A histidine on a glycine-rich loop marked the site on this target, an ASCH domain-containing protein from Bacteroidota. The site also included a tyrosine-bearing helix and many glutamates.

Target sequence: MTQITEYWTQFVNTVKDDSLSNLELSGSFHFGGIEDATSIAALVVDGVKTATGSLLWVFEAENNSVPSVGEYNIITDSENKPVCVIQTISLSVVPFDEVDAQFAFDCGEGDRTLESWREMYWEYIESECQRIEKTPDMKTPLVCEYFKVVYKKPLDKK

Starting binder, a nanobody numbered sequentially along its chain: EVQLVESGGGVVQPGGSLRLSCAASGFIFSEYGMSWVRQAPGKGPEWVSSINSNGSFIMYADSVKGRFTISRDNSKNTLYLQMNSLRPEDTALYYCAKDSKLGRNIGRSSQGTLVTVSS

Predicted starting complex, target first:
Amino acid sequence: MTQITEYWTQFVNTVKDDSLSNLELSGSFHFGGIEDATSIAALVVDGVKTATGSLLWVFEAENNSVPSVGEYNIITDSENKPVCVIQTISLSVVPFDEVDAQFAFDCGEGDRTLESWREMYWEYIESECQRIEKTPDMKTPLVCEYFKVVYKKPLDKK
Amino acid sequence: EVQLVESGGGVVQPGGSLRLSCAASGFIFSEYGMSWVRQAPGKGPEWVSSINSNGSFIMYADSVKGRFTISRDNSKNTLYLQMNSLRPEDTALYYCAKDSKLGRNIGRSSQGTLVTVSS
């Protein structure tokens, strides 16, 4: 039994409503690079980060499905320990140059400005596009996702 | 084209050692953090260790602390995992993964290298 599976079970045990009896965990992941994962997870727990963007073409290149509205995921820290459960509440595909200041602010990273967000995301897009052999431009499609924290109690001791 | 090619796996007795390598090409290796992940037969992926781009930040799963050492050589575009004091529960397919700089870590399985620890 992994800590991820234990944490999921811990969360599900707090949900006694029959309407939620068939909850399924979609996966677990950390945000950002490994050295930043603990600090970004804290932004999620604190409600500062409620959104994230990802390059649509990476999902296609890796043969992965884009997230589904309503799916549950566990956010992990730099030691891959579970920090919280999030639920995806909306998802849209938005050209890079059409992402607005509210989304940048809701991503919660850096100084939360659109200018800073565009700088960070353009570097990310260029790097990933070089890796997957695509040529980006200002209309490059991003999967823009909003989510909410549904559980953040620490993992219980055995 | 980005490629991650693992090597160094094999069959060893408990208490033995192996050194895994991950040769990287098709991206600027020195700009990215890297991870080792393993998958035992019939189980889901298990994170083992991560190292940031310049090696100043290193983390290990509790199950391998003190036995495994992650390292990288940016001049050779190569990631390493030194595995000492191997146990049967370390038996798994080991693969490396490039860490994302932003957003979700969206990964693709590589071929990996098989480590079998048996008496």
């Amino acid at each position: 039994m992994t800590q991820i599976t234990e944490y999921w079970t811990q969360f599900v045990n707090t949900v006694k409503d029959d309407s939620l009896s068939n909850l399924e965990l979609s996966g677990s992941f950390h945000f950002g690079g490994i050295e930043d994962a603990t600090s970004i997870a804290a932004l999620v727990v604190d409600g500062v980060k409620t959104a994230t963007g990802s390059l649509l073409w990476v999902f296609e290149a890796e043969n992965n499905s884009v997230p589904s509205v309503g799916e549950y995921n566990i956010i992990t820290d730099s030691e891959n320990k579970p920090v919280c459960v999030i639920q995806t509440i909306s998802l849209s595909v938005v050209p890079f140059d059409e992402v607005d200041a509210q989304f940048a602010f809701d991503c919660g990273e850096g100084d939360r400005t659109l200018e800073s967000w565009r700088e960070m995301y353009w570097e990310y897009i260029e790097s990933e596009c070089q890796r997957i052999e695509k040529t980006p431009d200002m209309k490059t499609p991003l999967v823009c996702e909003y989510f909410k924290v549904v559980y953040k109690k620490p993992l219980d001791k055995k | 084209e980005v490629q991650l090619v693992e090597s160094g796996g094999g069959v060893v007795q408990p208490g033995g050692s192996l050194r895994l390598s991950c040769a990287a090409s098709g991206f600027i290796f020195s700009e990215y953090g890297m991870s080792w992940v393993r998958q035992a037969p019939g189980k889901g992926p298990e994170w083992v260790s991560s190292i940031n781009s310049n090696g100043s930040f290193i983390m290990y799963a509790d199950s391998v602390k003190g036995r495994f050492t992650i390292s990288r050589d940016n001049s050779k575009n190569t990631l390493y995992l030194q595995m000492n004091s191997l146990r049967p529960e370390d038996t798994a397919l080991y693969y490396c993964a490039k860490d994302s700089k932003l957003g979700r870590n969206i990964g693709r399985s590589s071929q990996g290298t098989l480590v079998t620890v048996s008496s």

Structures and effects on binding were all computed predictions, not measurements. Each round altered the reference, meaning the best binder so far.

## Round 1: positions 57 and 101

The replacements were F to N at position 57 and K to R at 101. F57 had rested against target I34, E35 and S78, while K101 grazed G32 and G33. Assuming both changes, the predicted complex was far less stable. No reliable pose emerged, and neither replacement could be blamed alone.

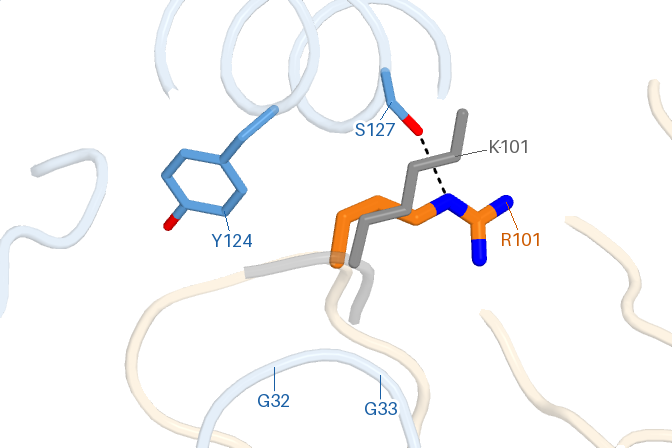
K to R at position 101, with the old side chain gray, the new one orange, and target G32, G33, Y124 and S127 blue. In every panel, a dashed line is a polar contact in that particular model; the text follows the consensus of the predictions, so the two can differ.

## Round 2: position 102

L to Q at position 102 altered a leucine lying against target M120, Y121 and Y124. Placed in the reference, it shifted predicted binding favorably and was carried forward. Glutamine stayed against the tyrosines and hydrogen-bonded to Y121, suggesting that a polar tip suited this aromatic patch. Elsewhere, binder F27 reached target R131.

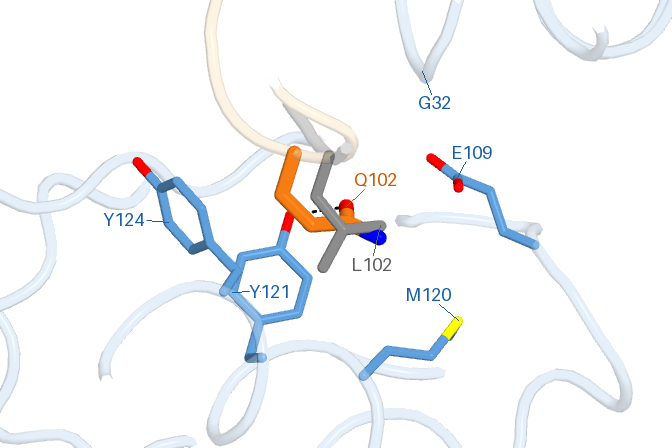
L to Q at position 102, with target M120, Y121 and Y124.

## Round 3: position 50

S to R at position 50 enlarged a small residue touching target I34. The mutant was expected to bind far less avidly than the reference. Arginine kept that contact and even added hydrogen bonds to target H30 and N80, but binder E31, Y32 and S100 lost contacts with target S127 and E128. Its bulk may have nudged the binder out of place.

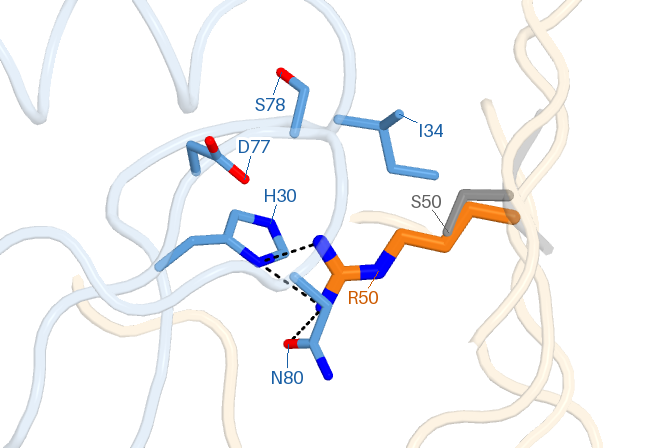
S to R at position 50, with target H30, I34 and N80.

## Round 4: position 57

F to V at position 57 removed the ring covering target I34, E35 and S78. With valine there, the modelled complex was much less stable. The smaller side chain only brushed E35, so hydrophobic character without the ring's reach was apparently insufficient.

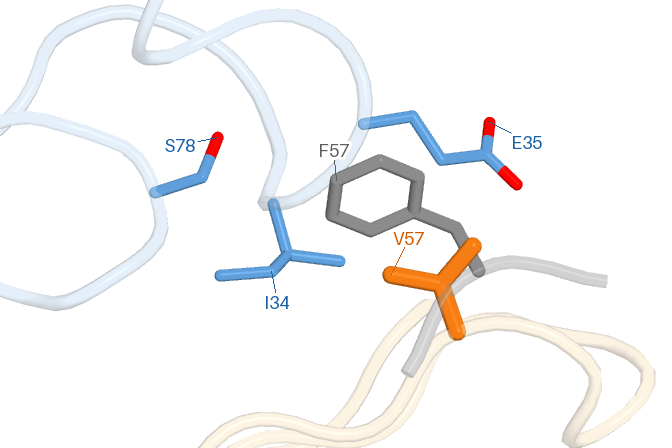
F to V at position 57, with target I34, E35 and S78.

## Round 5: position 99

Next came D to M at position 99. The aspartate had touched target G33 and hydrogen-bonded to H30 and the backbone of I34. This replacement shifted predicted binding sharply for the worse. The binder could not be placed with confidence, plausibly because methionine could not supply a carboxylate's hydrogen bonds to the loop.

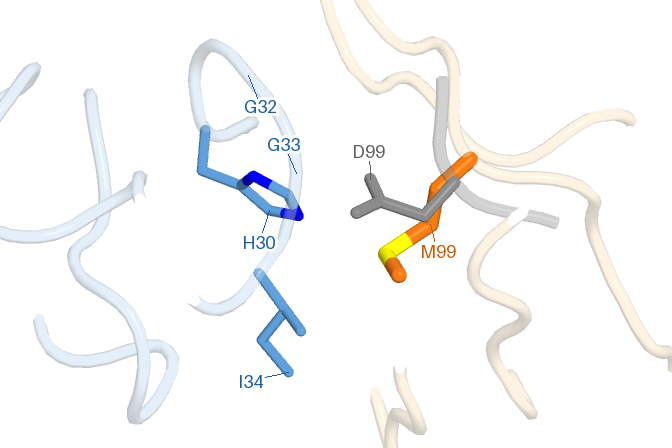
D to M at position 99, with target H30, G33 and I34.

## Round 6: position 102

Q to F at position 102 exchanged the glutamine that lay against target Y121 and Y124 and hydrogen-bonded to the former. This mutant was predicted to bind less avidly than the reference. Phenylalanine met target M120 and Y124 but lacked the hydrogen bond. As with leucine, a purely nonpolar side chain seemed a poorer match than the amide.

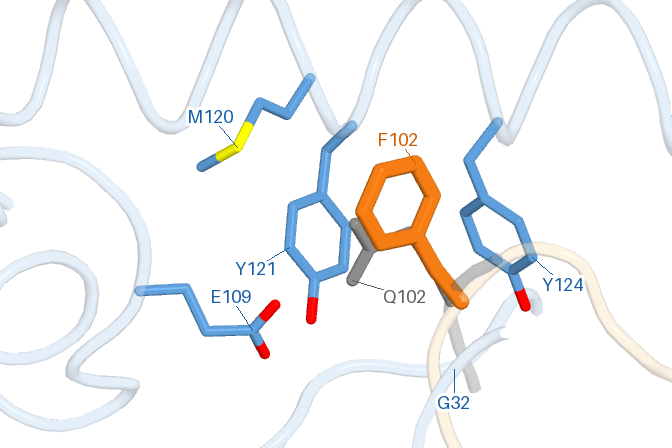
Q to F at position 102, with target M120, Y121 and Y124.

## Round 7: position 104

R to N at position 104 shortened a side chain that ran along target F29 and P67 and formed salt bridges with E71 and E145. Once the binder acquired asparagine, the complex was computed to be far less stable. No dependable pose remained. Asparagine probably lacked both the length for that packing and the charge to pair with the glutamates.

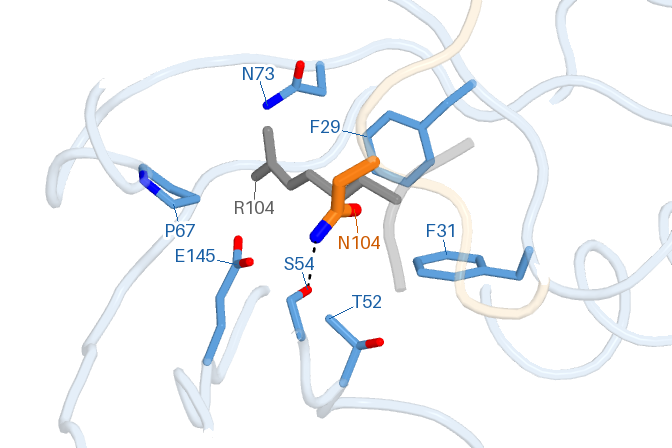
R to N at position 104, with target F29, P67 and E145.

## Round 8: positions 31 and 58

This round combined E to R at position 31 with I to T at 58. E31 had hydrogen-bonded to target S127, whereas I58 had no lasting partner on the target. Together they shifted predicted binding unfavorably. R31 only skimmed S127, and T58 still made no steady contact. The lost bond may have mattered, though an indirect effect of T58 could not be excluded.

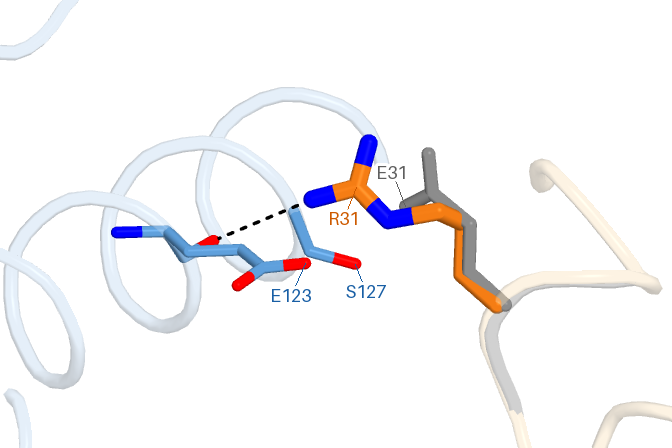
E to R at position 31, with target E123 and S127.

## Round 9: positions 35 and 52

The replacements were S to Y at position 35 and N to Y at 52. Binder S35 had made no steady contact, and N52 had leaned on target E35. The double mutant was expected to bind much less avidly than the reference. Y52 touched target I34 and E35, while Y35 stayed off the target. Binder F27 and E31 lost contacts with the target helix, so the added bulk may have disturbed the overall fit.

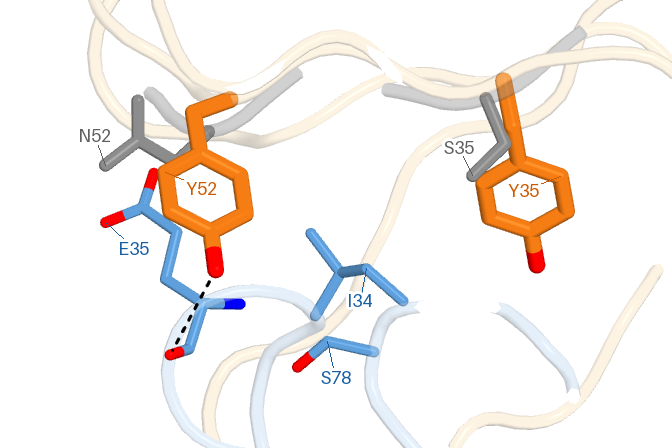
N to Y at position 52 and S to Y at 35, with target I34, E35 and S78.

## Round 10: positions 31 and 105

E to R at position 31 returned alongside N to F at 105. E31 had bonded to target S127, and N105 had rested on target H30. Given both replacements, the predicted complex was far less stable. Its pose was too uncertain to read. The loss exceeded that of round 8, hinting that a ring at 105 fitted badly, although it was not tested alone.

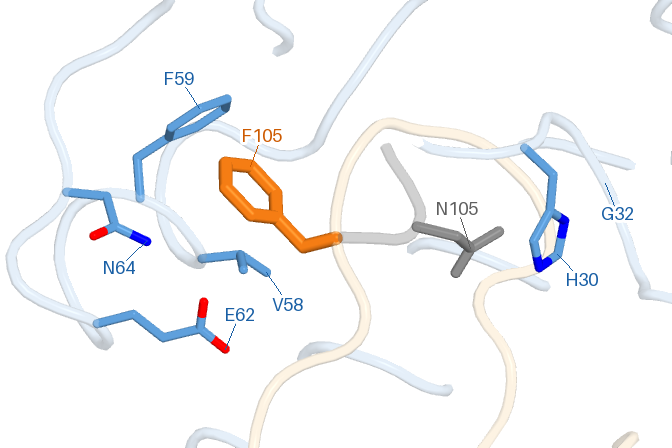
N to F at position 105, with target H30, G32, V58 and F59.

## Round 11: positions 28 and 106

I to S at position 28 and I to D at 106 replaced isoleucines touching target Q130 and F29, respectively. Introduced together, they moved predicted binding in a favorable direction, and this design became the reference. S28 made a backbone hydrogen bond to Q130, while D106 only grazed target S28 and F29. Binder G103 and N105 gained backbone bonds to target G32 and H30. The binder's loop may have settled more closely, but neither replacement could be credited separately.

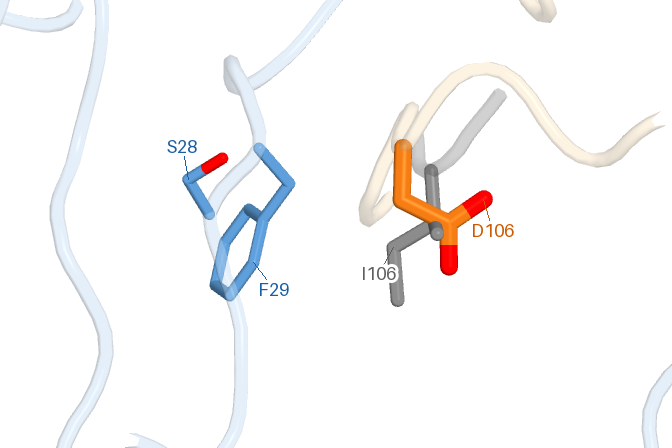
I to D at position 106, with target S28 and F29.

## Round 12: positions 28 and 105

S to N at position 28 accompanied N to S at 105. Binder S28 had bonded to target Q130, and N105 to the backbones of target H30 and G32. The mutant was predicted to bind far less avidly than the reference. N28 left Q130, and S105 held H30 but lost G32, perhaps because serine was too short. Either loss could have contributed.

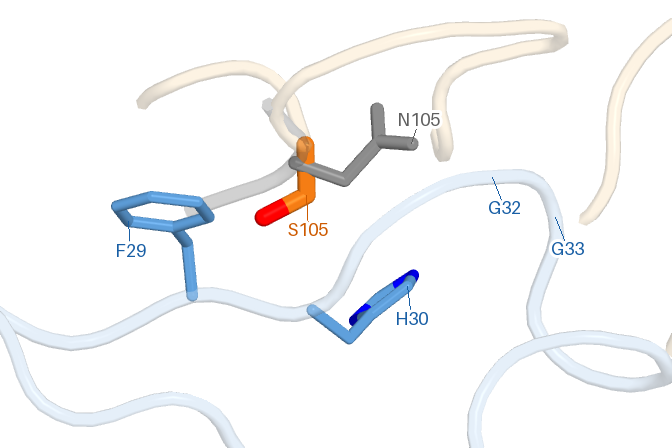
N to S at position 105, with target H30, G32 and G33.

## Round 13: positions 101 and 102

K to R at position 101 was paired with Q to M at 102. K101 had brushed target G32 and G33, and Q102 lay against Y121 and Y124, by now without its hydrogen bond. With this pair, the modelled complex became much less stable. R101 made only glancing contacts, and M102 left the tyrosines to skim target G53 and S54. Lost tyrosine packing was a plausible cause, though the replacements were not separated.

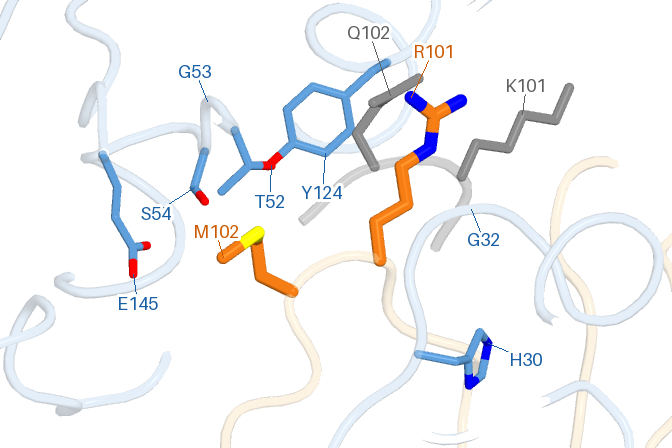
Q to M at position 102 and K to R at 101, with the old binder laid onto the new pose beside target G53, S54 and Y124.

## Round 14: position 98

K to V at position 98 removed a lysine pressed against the likewise positive target R131. In the reference, this replacement shifted computed binding favorably, and it was kept. Valine scarcely reached R131, and binder D99 gained packing against target I34. Relief of charge repulsion was the likely benefit.

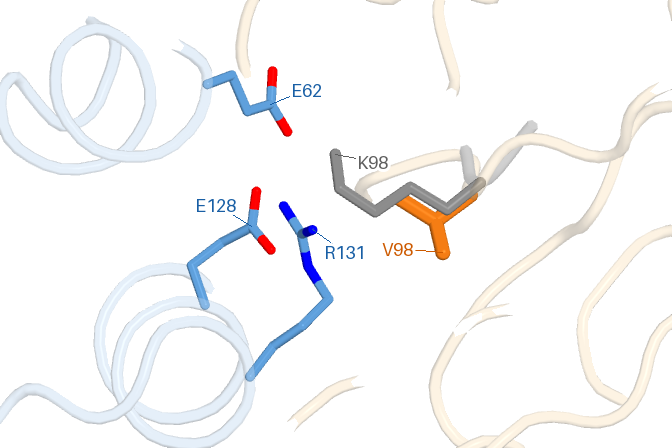
K to V at position 98, with target E62, E128 and R131.

## Round 15: positions 102 and 106

The replacements were Q to P at position 102 and D to P at 106. Q102 had contacted target Y121 and Y124, and D106 had lightly touched target S28 and F29. This mutant was expected to bind far less avidly than the reference. P102 retained only Y124, P106 had no steady contact, and binder S100 lost its backbone bond to target G33. One or both prolines may have distorted the binder's loop.

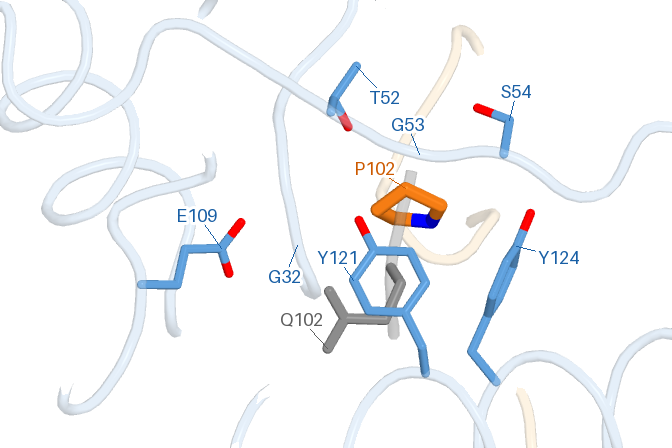
Q to P at position 102, with target Y121 and Y124.

## Round 16: position 105

N to L at position 105 put a similarly sized hydrocarbon in place of the residue bonded to target H30 and G32. Assuming this change, the predicted complex was far less stable. Leucine lay against target V58 and F59 instead, and binder D99 lost its packing on target G33 and I34. The amide had probably helped keep the binder and target loops aligned.

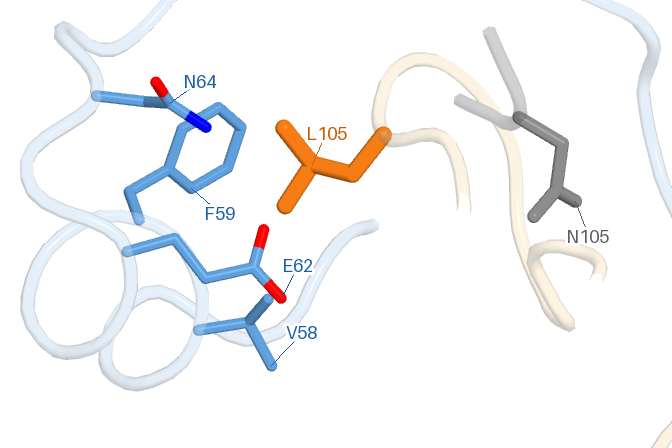
N to L at position 105, with the old binder laid onto the new pose beside target V58 and F59.

## What the predictions favored

The best design came from round 14 and was predicted to bind far better than the start. It carried I to S at position 28, K to V at 98, L to Q at 102 and I to D at 106.

Final sequence: EVQLVESGGGVVQPGGSLRLSCAASGFSFSEYGMSWVRQAPGKGPEWVSSINSNGSFIMYADSVKGRFTISRDNSKNTLYLQMNSLRPEDTALYYCAVDSKQGRNDGRSSQGTLVTVSS

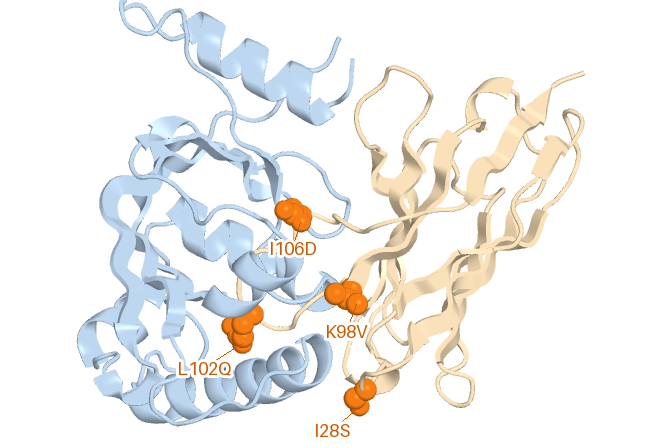
The whole final complex, with the target pale blue, the binder pale orange and the side chains that differ from the start as orange spheres.

Above all, the predictions favored a binder loop that hydrogen-bonded along the target from H30 to I34. That meant aspartate at binder position 99 and asparagine at 105, supported by the backbones of S100 and G103. They also favored a long, positive arginine at 104 for target E71 and E145, glutamine at 102 against target Y121 and Y124, and an aromatic ring at 57 over target I34, E35 and S78.

Around this core, the preferred binder had a small residue at 50 and an uncharged one at 98, next to target R131. Serine at 28 and aspartate at 106 were favored as a pair. The predictions argued against nonpolar replacements at 99, 102 and 105, shorter side chains at 57 and 104, and arginine at 50. Less certainly, since they came only in combinations, prolines at 102 and 106, tyrosines at 35 and 52, and arginine at 31 or 101 were also choices to avoid.